The starting design was an 87-residue helical minibinder that lay against its target, a bacterial GIY-YIG nuclease family protein, mainly along its own fourth helix. Every structure and binding effect described here was computed, not measured.

Target sequence: MEVRYELETGWPVNSTLQQRISAYIRSDRAKKFKVGITNNPERRASSYDTQCAIQRATKYDEMIVVYQTQSKRNLDQMERFLIEYYDGNSDNINNGGGGPKGDPPYFLYVVRRRLCR

Starting binder: SLSSAELKAEYAEMLKDMPKKLRDLIKKAKDIVTKFSDVDAVVKLVADAKARAKEKFDAGKLSKRKYQNRIQFLDNFEDEVRARNAQ

Co-folded model of the target and the binder:
Amino acid sequence: MEVRYELETGWPVNSTLQQRISAYIRSDRAKKFKVGITNNPERRASSYDTQCAIQRATKYDEMIVVYQTQSKRNLDQMERFLIEYYDGNSDNINNGGGGPKGDPPYFLYVVRRRLCR
Amino acid sequence: SLSSAELKAEYAEMLKDMPKKLRDLIKKAKDIVTKFSDVDAVVKLVADAKARAKEKFDAGKLSKRKYQNRIQFLDNFEDEVRARNAQ
Repeated sequence: MEVRYELETGWPVNSTLQQRISAYIRSDRAKKFKVGITNNPERRASSYDTQCAIQRATKYDEMIVVYQTQSKRNLDQMERFLIEYYDGNSDNINNGGGGPKGDPPYFLYVVRRRLCR
Repeated sequence: SLSSAELKAEYAEMLKDMPKKLRDLIKKAKDIVTKFSDVDAVVKLVADAKARAKEKFDAGKLSKRKYQNRIQFLDNFEDEVRARNAQ
């Protein structure tokens, strides 16, 4: 899966992150998407590829990393907001709470399956 | 909902309303590895900025949405400063 870094350049509020993510996951651009957090985007992207290959989970073709922080608290509240906002339209099953447990920095991302290339 | 250009304009407007000391700290903090030697001084600057935002809101000079966004921004910034100092 391709990993793209499109980091927000300031301290965004939840609505800023939501607007950016909504642009990537519009129904004319993406068929499937999931919002998540990690301390290692490349490792997480590889884990999605493994889950697809072994467990026949959804194949995502791109990870877009949109926010970087040292604060797990900031990231957890942002993820929770986004999962609730996209509830019923995203591949997220839970309201969060399973975020990274390792060392910072922490990243907020969206994975998507694009429509035709 | 606001366009990307409108969101950027609101962010810039918010920063212009902050004291230069706080703007300079926010700019330095864009480097993820930057730490702050005096967290208590930063926390006080944040508290003062929140009080100023509330004064503007109470005077009708700041919409409820913009006020809530500034408080959220300032809370997020304080949390970042504290998290970096704990590293």

The binder gathered Ala29, Phe73, Phe77, Glu80 and Arg84 around target Trp11. Its Gln72, Asn76 and Glu80 supplied hydrogen bonds, and its loop residue Ile32 rested on target residues 68 to 70. Each round mutated the baseline, the best binder up to that point.

## Round 1: Ile32Pro and Ala41Glu

Binder Ile32 lay against target Gln68, Thr69 and Gln70, while Ala41, in helix 3, had no lasting contact. With both mutations, predicted binding remained about the same, and the baseline stood. Pro32 touched only target Gln68 and Glu41 found no partner, so a smaller loop contact seemed tolerable.

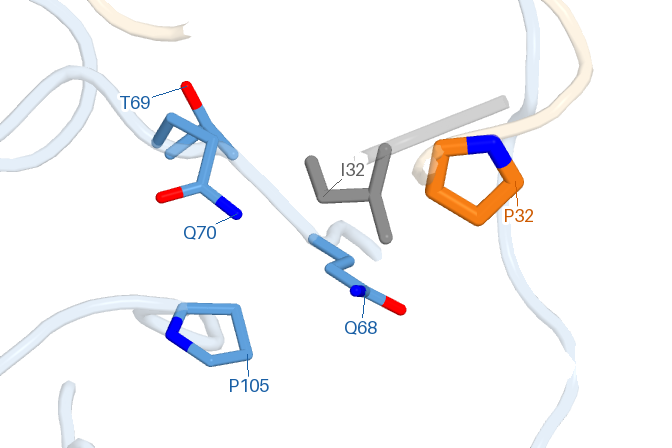
Ile32Pro beside target Gln68, Thr69, Gln70 and Pro105, with the old side chain gray, the new one orange and target residues blue. Here and below, any dashes link polar atoms that lie close in one sampled model; a bond that most other predictions lack is treated as absent in the text.

## Round 2: Tyr11Phe and Ile32Pro

The same loop mutation was paired with one at binder Tyr11, in helix 1, which grazed target Gly10 and Trp11. This variant was predicted to be the weaker binder and was dropped. It could not be placed reliably on the target. Because proline had been tolerated, suspicion fell on the missing tyrosine hydroxyl.

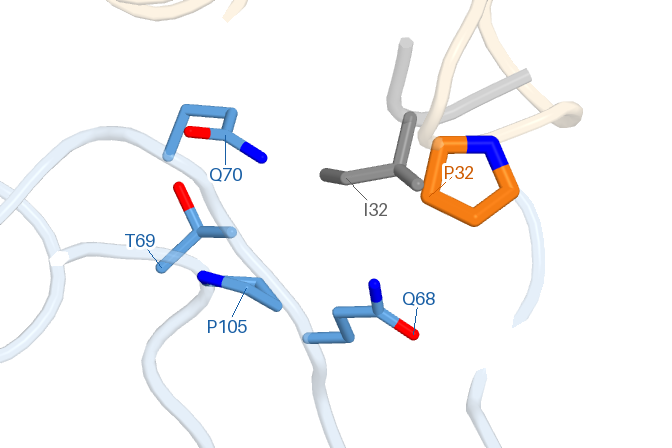
Ile32Pro with target Gln68, Thr69, Gln70 and Pro105.

## Round 3: Phe73Leu

Binder Phe73, in helix 4, pressed against target Trp11. Given leucine there, the model expected essentially unaltered binding, and phenylalanine stayed. Leu73 still met the tryptophan, suggesting that an aromatic ring was dispensable. Hydrogen bonds appeared elsewhere, to target Trp11, Asn14 and Gln19, without evident benefit.

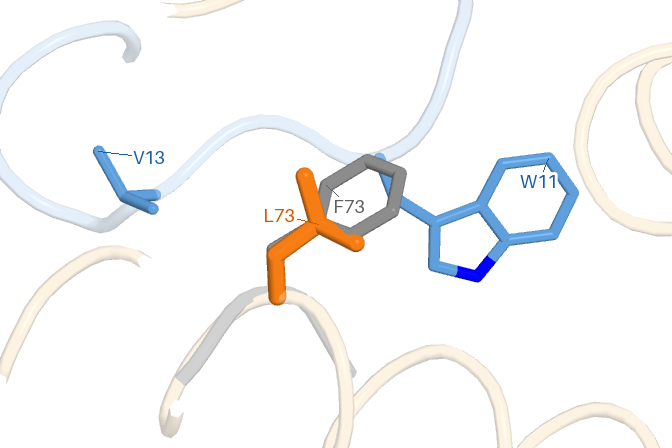
Phe73Leu beside target Trp11 and Val13.

## Round 4: Ile32Ser

A small polar serine replaced the isoleucine covering target Gln68, Thr69 and Gln70. Relative to the baseline, computed binding deteriorated, and the mutation was discarded. The pose was uncertain, but a hydroxyl may have been costly to withdraw from water at this site.

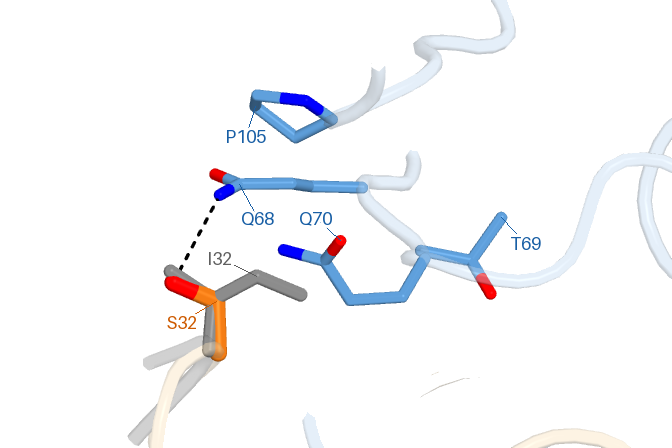
Ile32Ser near target Gln68, Thr69, Gln70 and Pro105.

## Round 5: Ile32Gln and Glu80Arg

Binder Ile32 and Glu80 both touched target Thr69 and Gln70, and the glutamate hydrogen-bonded to the threonine and to the glutamine's backbone. The variant was modelled as a far weaker binder and was rejected. No dependable pose emerged. Arginine's side chain cannot accept hydrogen bonds as a carboxylate does, a plausible cause, though the polar loop mutation may have contributed.

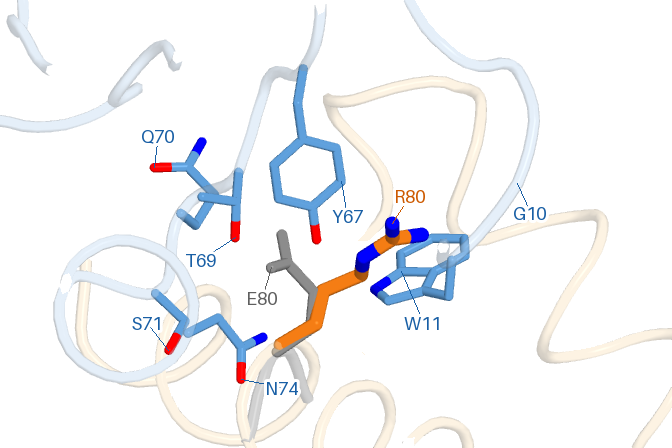
Glu80Arg, laid onto the earlier design's pose, among target residues including Trp11, Thr69 and Gln70.

## Round 6: Lys30Ala and Phe77His

Binder Lys30, in helix 2, brushed target Thr9, Gly10 and Trp11, and Phe77 met that tryptophan from helix 4. Given these mutations, expected binding was greatly diminished, and neither was kept. The variant's placement was unresolved. The more polar histidine may have covered the indole poorly, but its effect could not be separated from the loss of lysine.

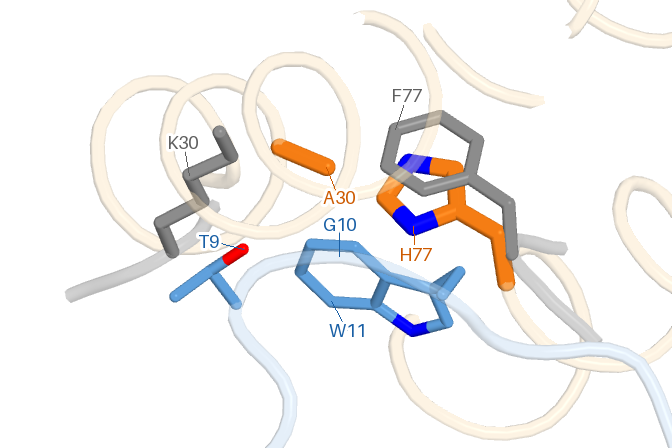
Lys30Ala and Phe77His, laid onto the earlier design's pose, with target Thr9, Gly10 and Trp11.

## Round 7: Ser1Ala and Arg84Gln

The binder's terminal Ser1 had no regular partner, whereas Arg84, late in helix 4, lay along target Trp11 and Gln70. Predicted binding declined, leaving the baseline in place. With no trustworthy pose, shortening the arginine was only the likelier explanation.

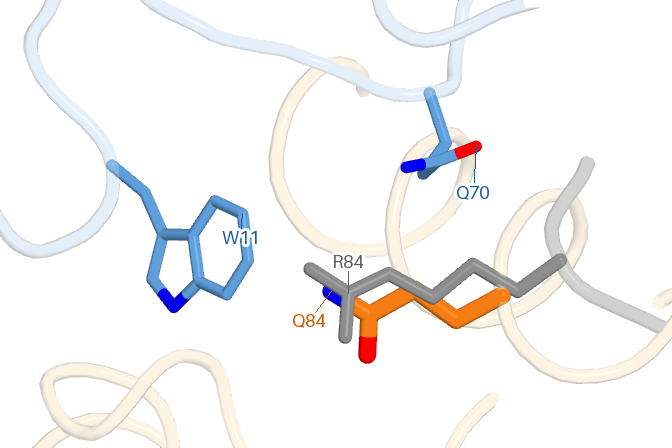
Arg84Gln beside target Trp11 and Gln70.

## Round 8: Ala29Leu and Ile32Gly

Binder Ala29, in helix 2, touched target Trp11, and Ile32 covered target residues 68 to 70. The variant was predicted to be neither clearly stronger nor weaker and was not adopted. Neither new residue held a contact, and binder Phe77 and Gln87 parted from target Trp11 and Pro104, respectively. The contacts did not explain why these losses were tolerated.

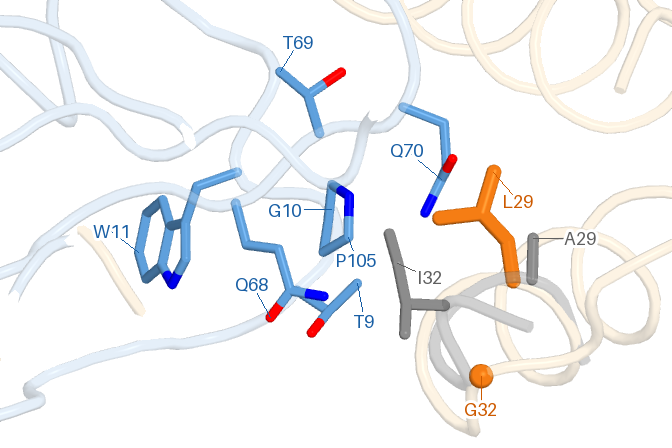
Ile32Gly and Ala29Leu with target residues including Trp11, Gln68 and Gln70.

## Round 9: Ser4Glu and Phe73Met

Binder Ser4, in helix 1, made no persistent contact, while Phe73 adjoined target Trp11. Given this pair, the model expected improved binding, and the variant became the baseline. Glu4 formed a salt bridge with target Arg20, despite the like charge of target Glu8 nearby, and Met73 kept the tryptophan contact.

Binder Tyr11 now leaned on target Trp11 and hydrogen-bonded to its backbone, and the backbone of binder Leu2 bonded to target Gln19. Better seating of the binder's N-terminal end may have helped, though neither mutation could be credited alone.

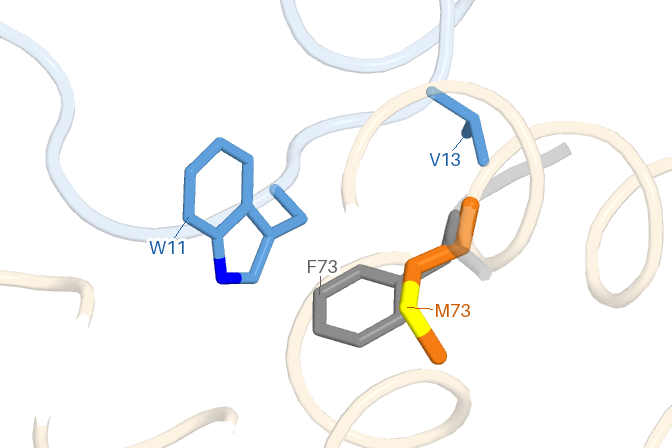
Phe73Met beside target Trp11 and Val13.

## Round 10: Ile26Met

Binder Ile26 rested on target Trp11 from helix 2. With methionine, computed binding improved, and the mutation was carried forward. Met26 preserved the contact and added a hydrogen bond from its own backbone to the tryptophan, perhaps because an unbranched chain let the indole settle closer. Binder Asp79 also reached target Asn74, while binder Leu2 lost its hydrogen bond and Ala29 loosened from the tryptophan.

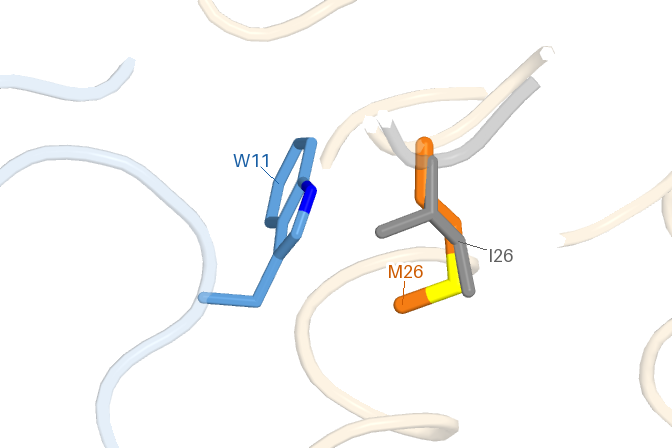
Ile26Met beside target Trp11.

## Round 11: Met26Ile and Asn76Thr

Binder Met26, on target Trp11, reverted to isoleucine. Threonine replaced Asn76 of helix 4, which hydrogen-bonded to the backbone of target Pro12 and, through its own backbone, to target Asn74. The variant was a far weaker binder in prediction and was set aside.

Thr76 touched target Trp11 and bonded to target Asn74, but the Pro12 link was gone, as was the hydrogen bond from binder position 26. Since the drop exceeded the preceding gain, losing the asparagine probably added to the cost of reversion.

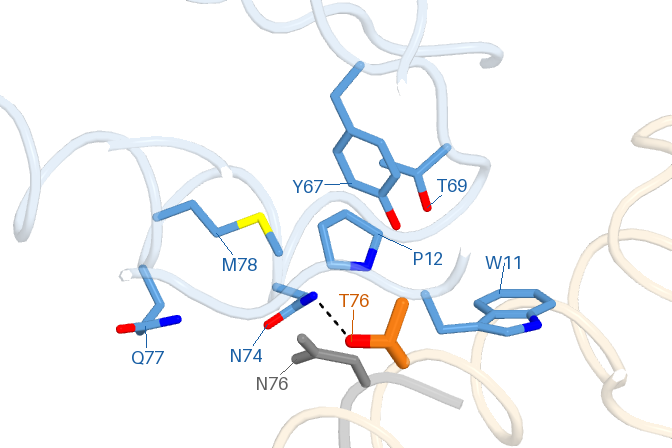
Asn76Thr among target residues including Trp11, Pro12 and Asn74.

## Round 12: Ala29Tyr

Binder Ala29 now only skimmed target Trp11. Given tyrosine, the model expected diminished binding, so alanine remained. Tyr29 did lie against the tryptophan, and the contacts offered no clear cause, although its bulk may have strained the fit.

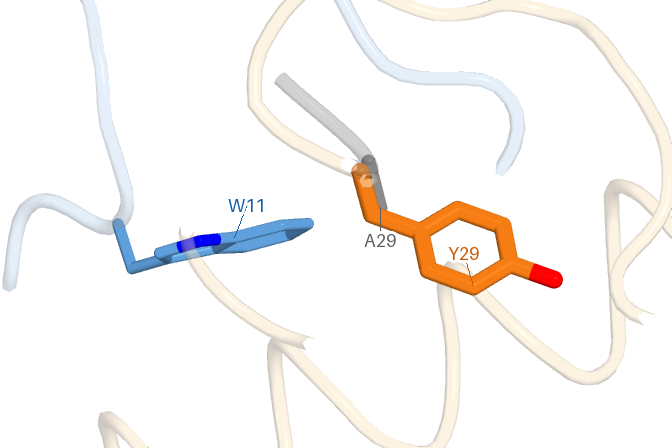
Ala29Tyr beside target Trp11.

## Round 13: Ser3Arg and Tyr11Phe

Binder Ser3, in the opening loop, scarcely reached target Gln19, while Tyr11 touched target Trp11 and bonded to its backbone. Predicted binding deteriorated, and both mutations were dropped. Arg3 settled against target Gln19, but Phe11 held no stable contact. As in round 2, the hydroxyl was implicated without being tested alone.

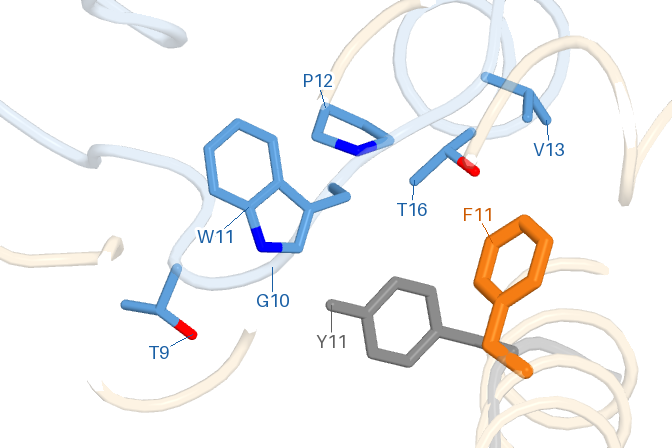
Tyr11Phe near target residues including Gly10, Trp11 and Pro12.

## Round 14: Glu4Ser and Ile32Asn

In this baseline, binder Glu4 merely grazed target Gln19. Binder Ile32 touched target residues 68 to 70 and Pro105, and its backbone bonded to target Gln70. The variant was computed to be the weaker binder and was not retained. Ser4 remained marginal, while Asn32 lost the backbone bond and most of the packing, making the loop the likelier cause.

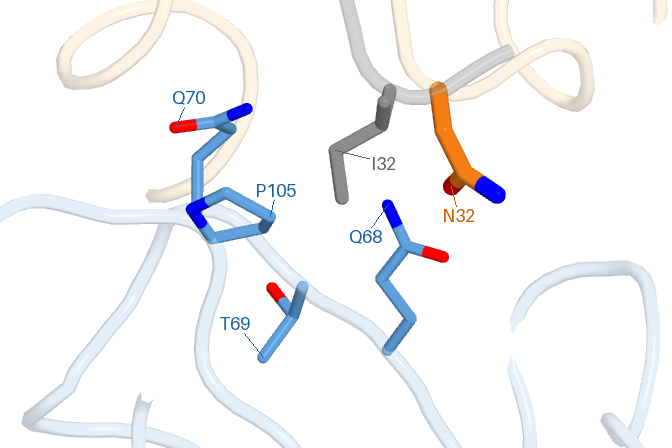
Ile32Asn with target Gln68, Thr69, Gln70 and Pro105.

## Round 15: Glu4Trp and Asp79Asn

Binder Glu4 had only its faint contact with target Gln19. Asp79, in helix 4, touched target Asn74 and formed a salt bridge with target Arg73. Given both mutations, expected binding improved, and they entered the baseline.

Trp4 spread across target Thr16, Gln19 and Arg20, and binder Leu2 regained its backbone bond. Asn79 gave up the salt bridge but stayed against the arginine and hydrogen-bonded to target Asn74. The broad ring, the new bonds or both could have supplied the gain.

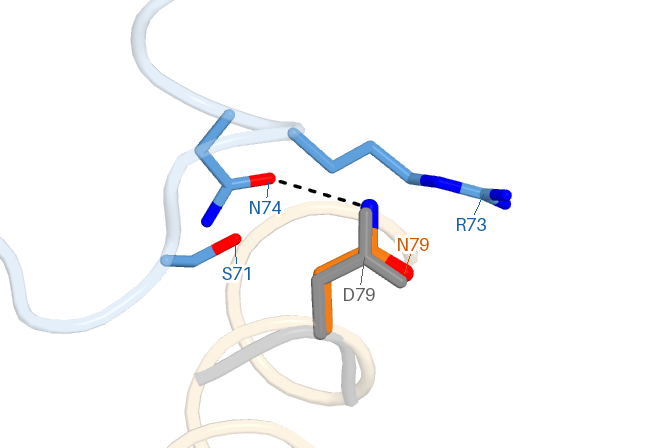
Asp79Asn beside target Ser71, Arg73 and Asn74.

## Round 16: Ala41Lys

Binder Ala41, in helix 3, still had no consistent partner. With lysine, modelled binding persisted about unchanged, and the baseline held. Lys41 likewise engaged nothing, as suited a position outside the interface, though binder Gln87 lost a hydrogen bond to target Gln70.

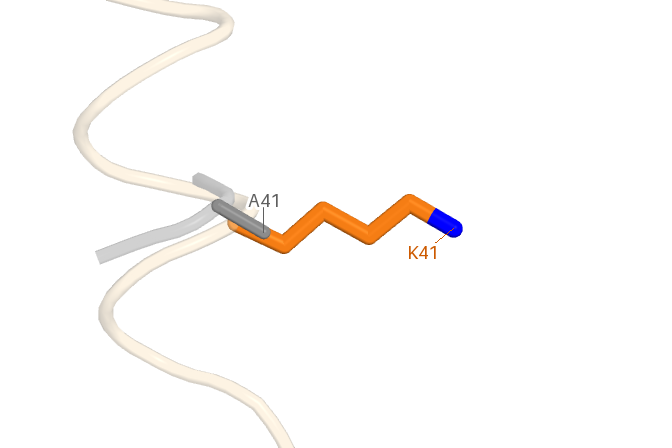
Ala41Lys, with no target residue close enough to be drawn.

## Round 17: Tyr11Phe and Ile32Pro

Binder Tyr11 bonded to the backbone of target Trp11, while Ile32 touched target Gln68 and Pro105 and bonded through its backbone to target Gln70. The variant was predicted to bind more weakly and was discarded. Both bonds vanished, leaving only glancing contacts. This probably reflected missing donors, since phenylalanine lacks the hydroxyl and proline the backbone NH.

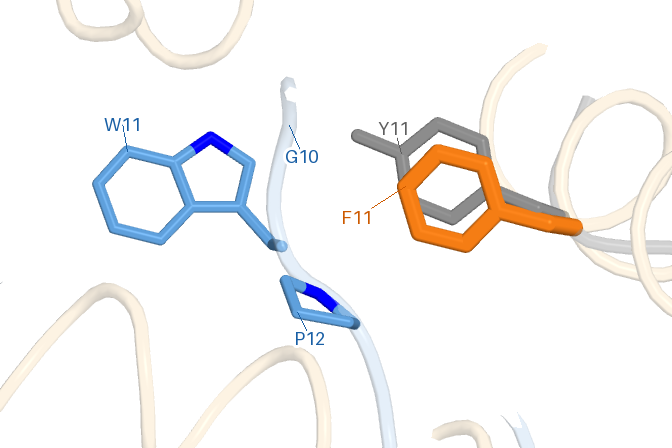
Tyr11Phe beside target Gly10, Trp11 and Pro12.

## What the predictions favored

The best design came from round 15, carried Ser4Trp, Ile26Met, Phe73Met and Asp79Asn, and was predicted to bind far better than the start, with a confidently modelled interface.

Final binder: SLSWAELKAEYAEMLKDMPKKLRDLMKKAKDIVTKFSDVDAVVKLVADAKARAKEKFDAGKLSKRKYQNRIQMLDNFENEVRARNAQ

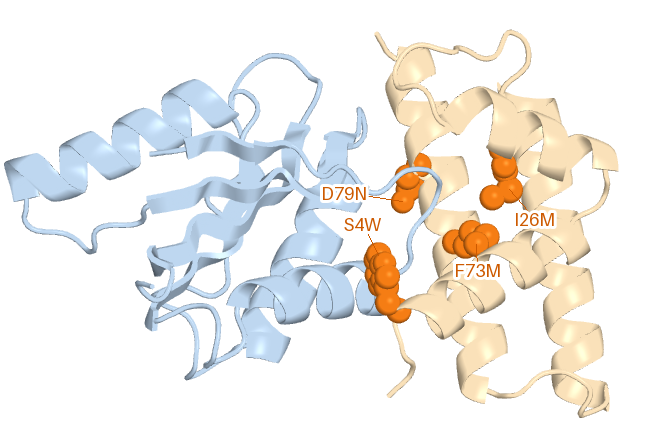
The final complex, with the target pale blue, the binder pale orange and side chains that differ from the start as orange spheres.

The predictions favored surrounding target Trp11 with nonpolar surface and hydrogen bonds, through binder Tyr11, Met26 and Phe77. Along helix 4 they favored polar partners for the target backbone, with binder Gln72, Asn76 and Glu80 reaching target Asn14, Pro12 and Gln70, respectively, and a long Arg84 alongside. A broad aromatic at binder position 4 and a neutral amide at 79 were favored as a pair. Position 73 accepted several hydrophobic side chains, and 41 appeared indifferent to charge.

Isoleucine suited binder position 32, although proline and glycine were each tolerated in one early pairing. The predictions argued against polar side chains there and against tyrosine at 29. On the less direct evidence of paired mutations, they also argued against removing the binder's Tyr11 hydroxyl, exchanging Asn76 for threonine, making Phe77 polar, reversing the charge of Glu80 or shortening Arg84.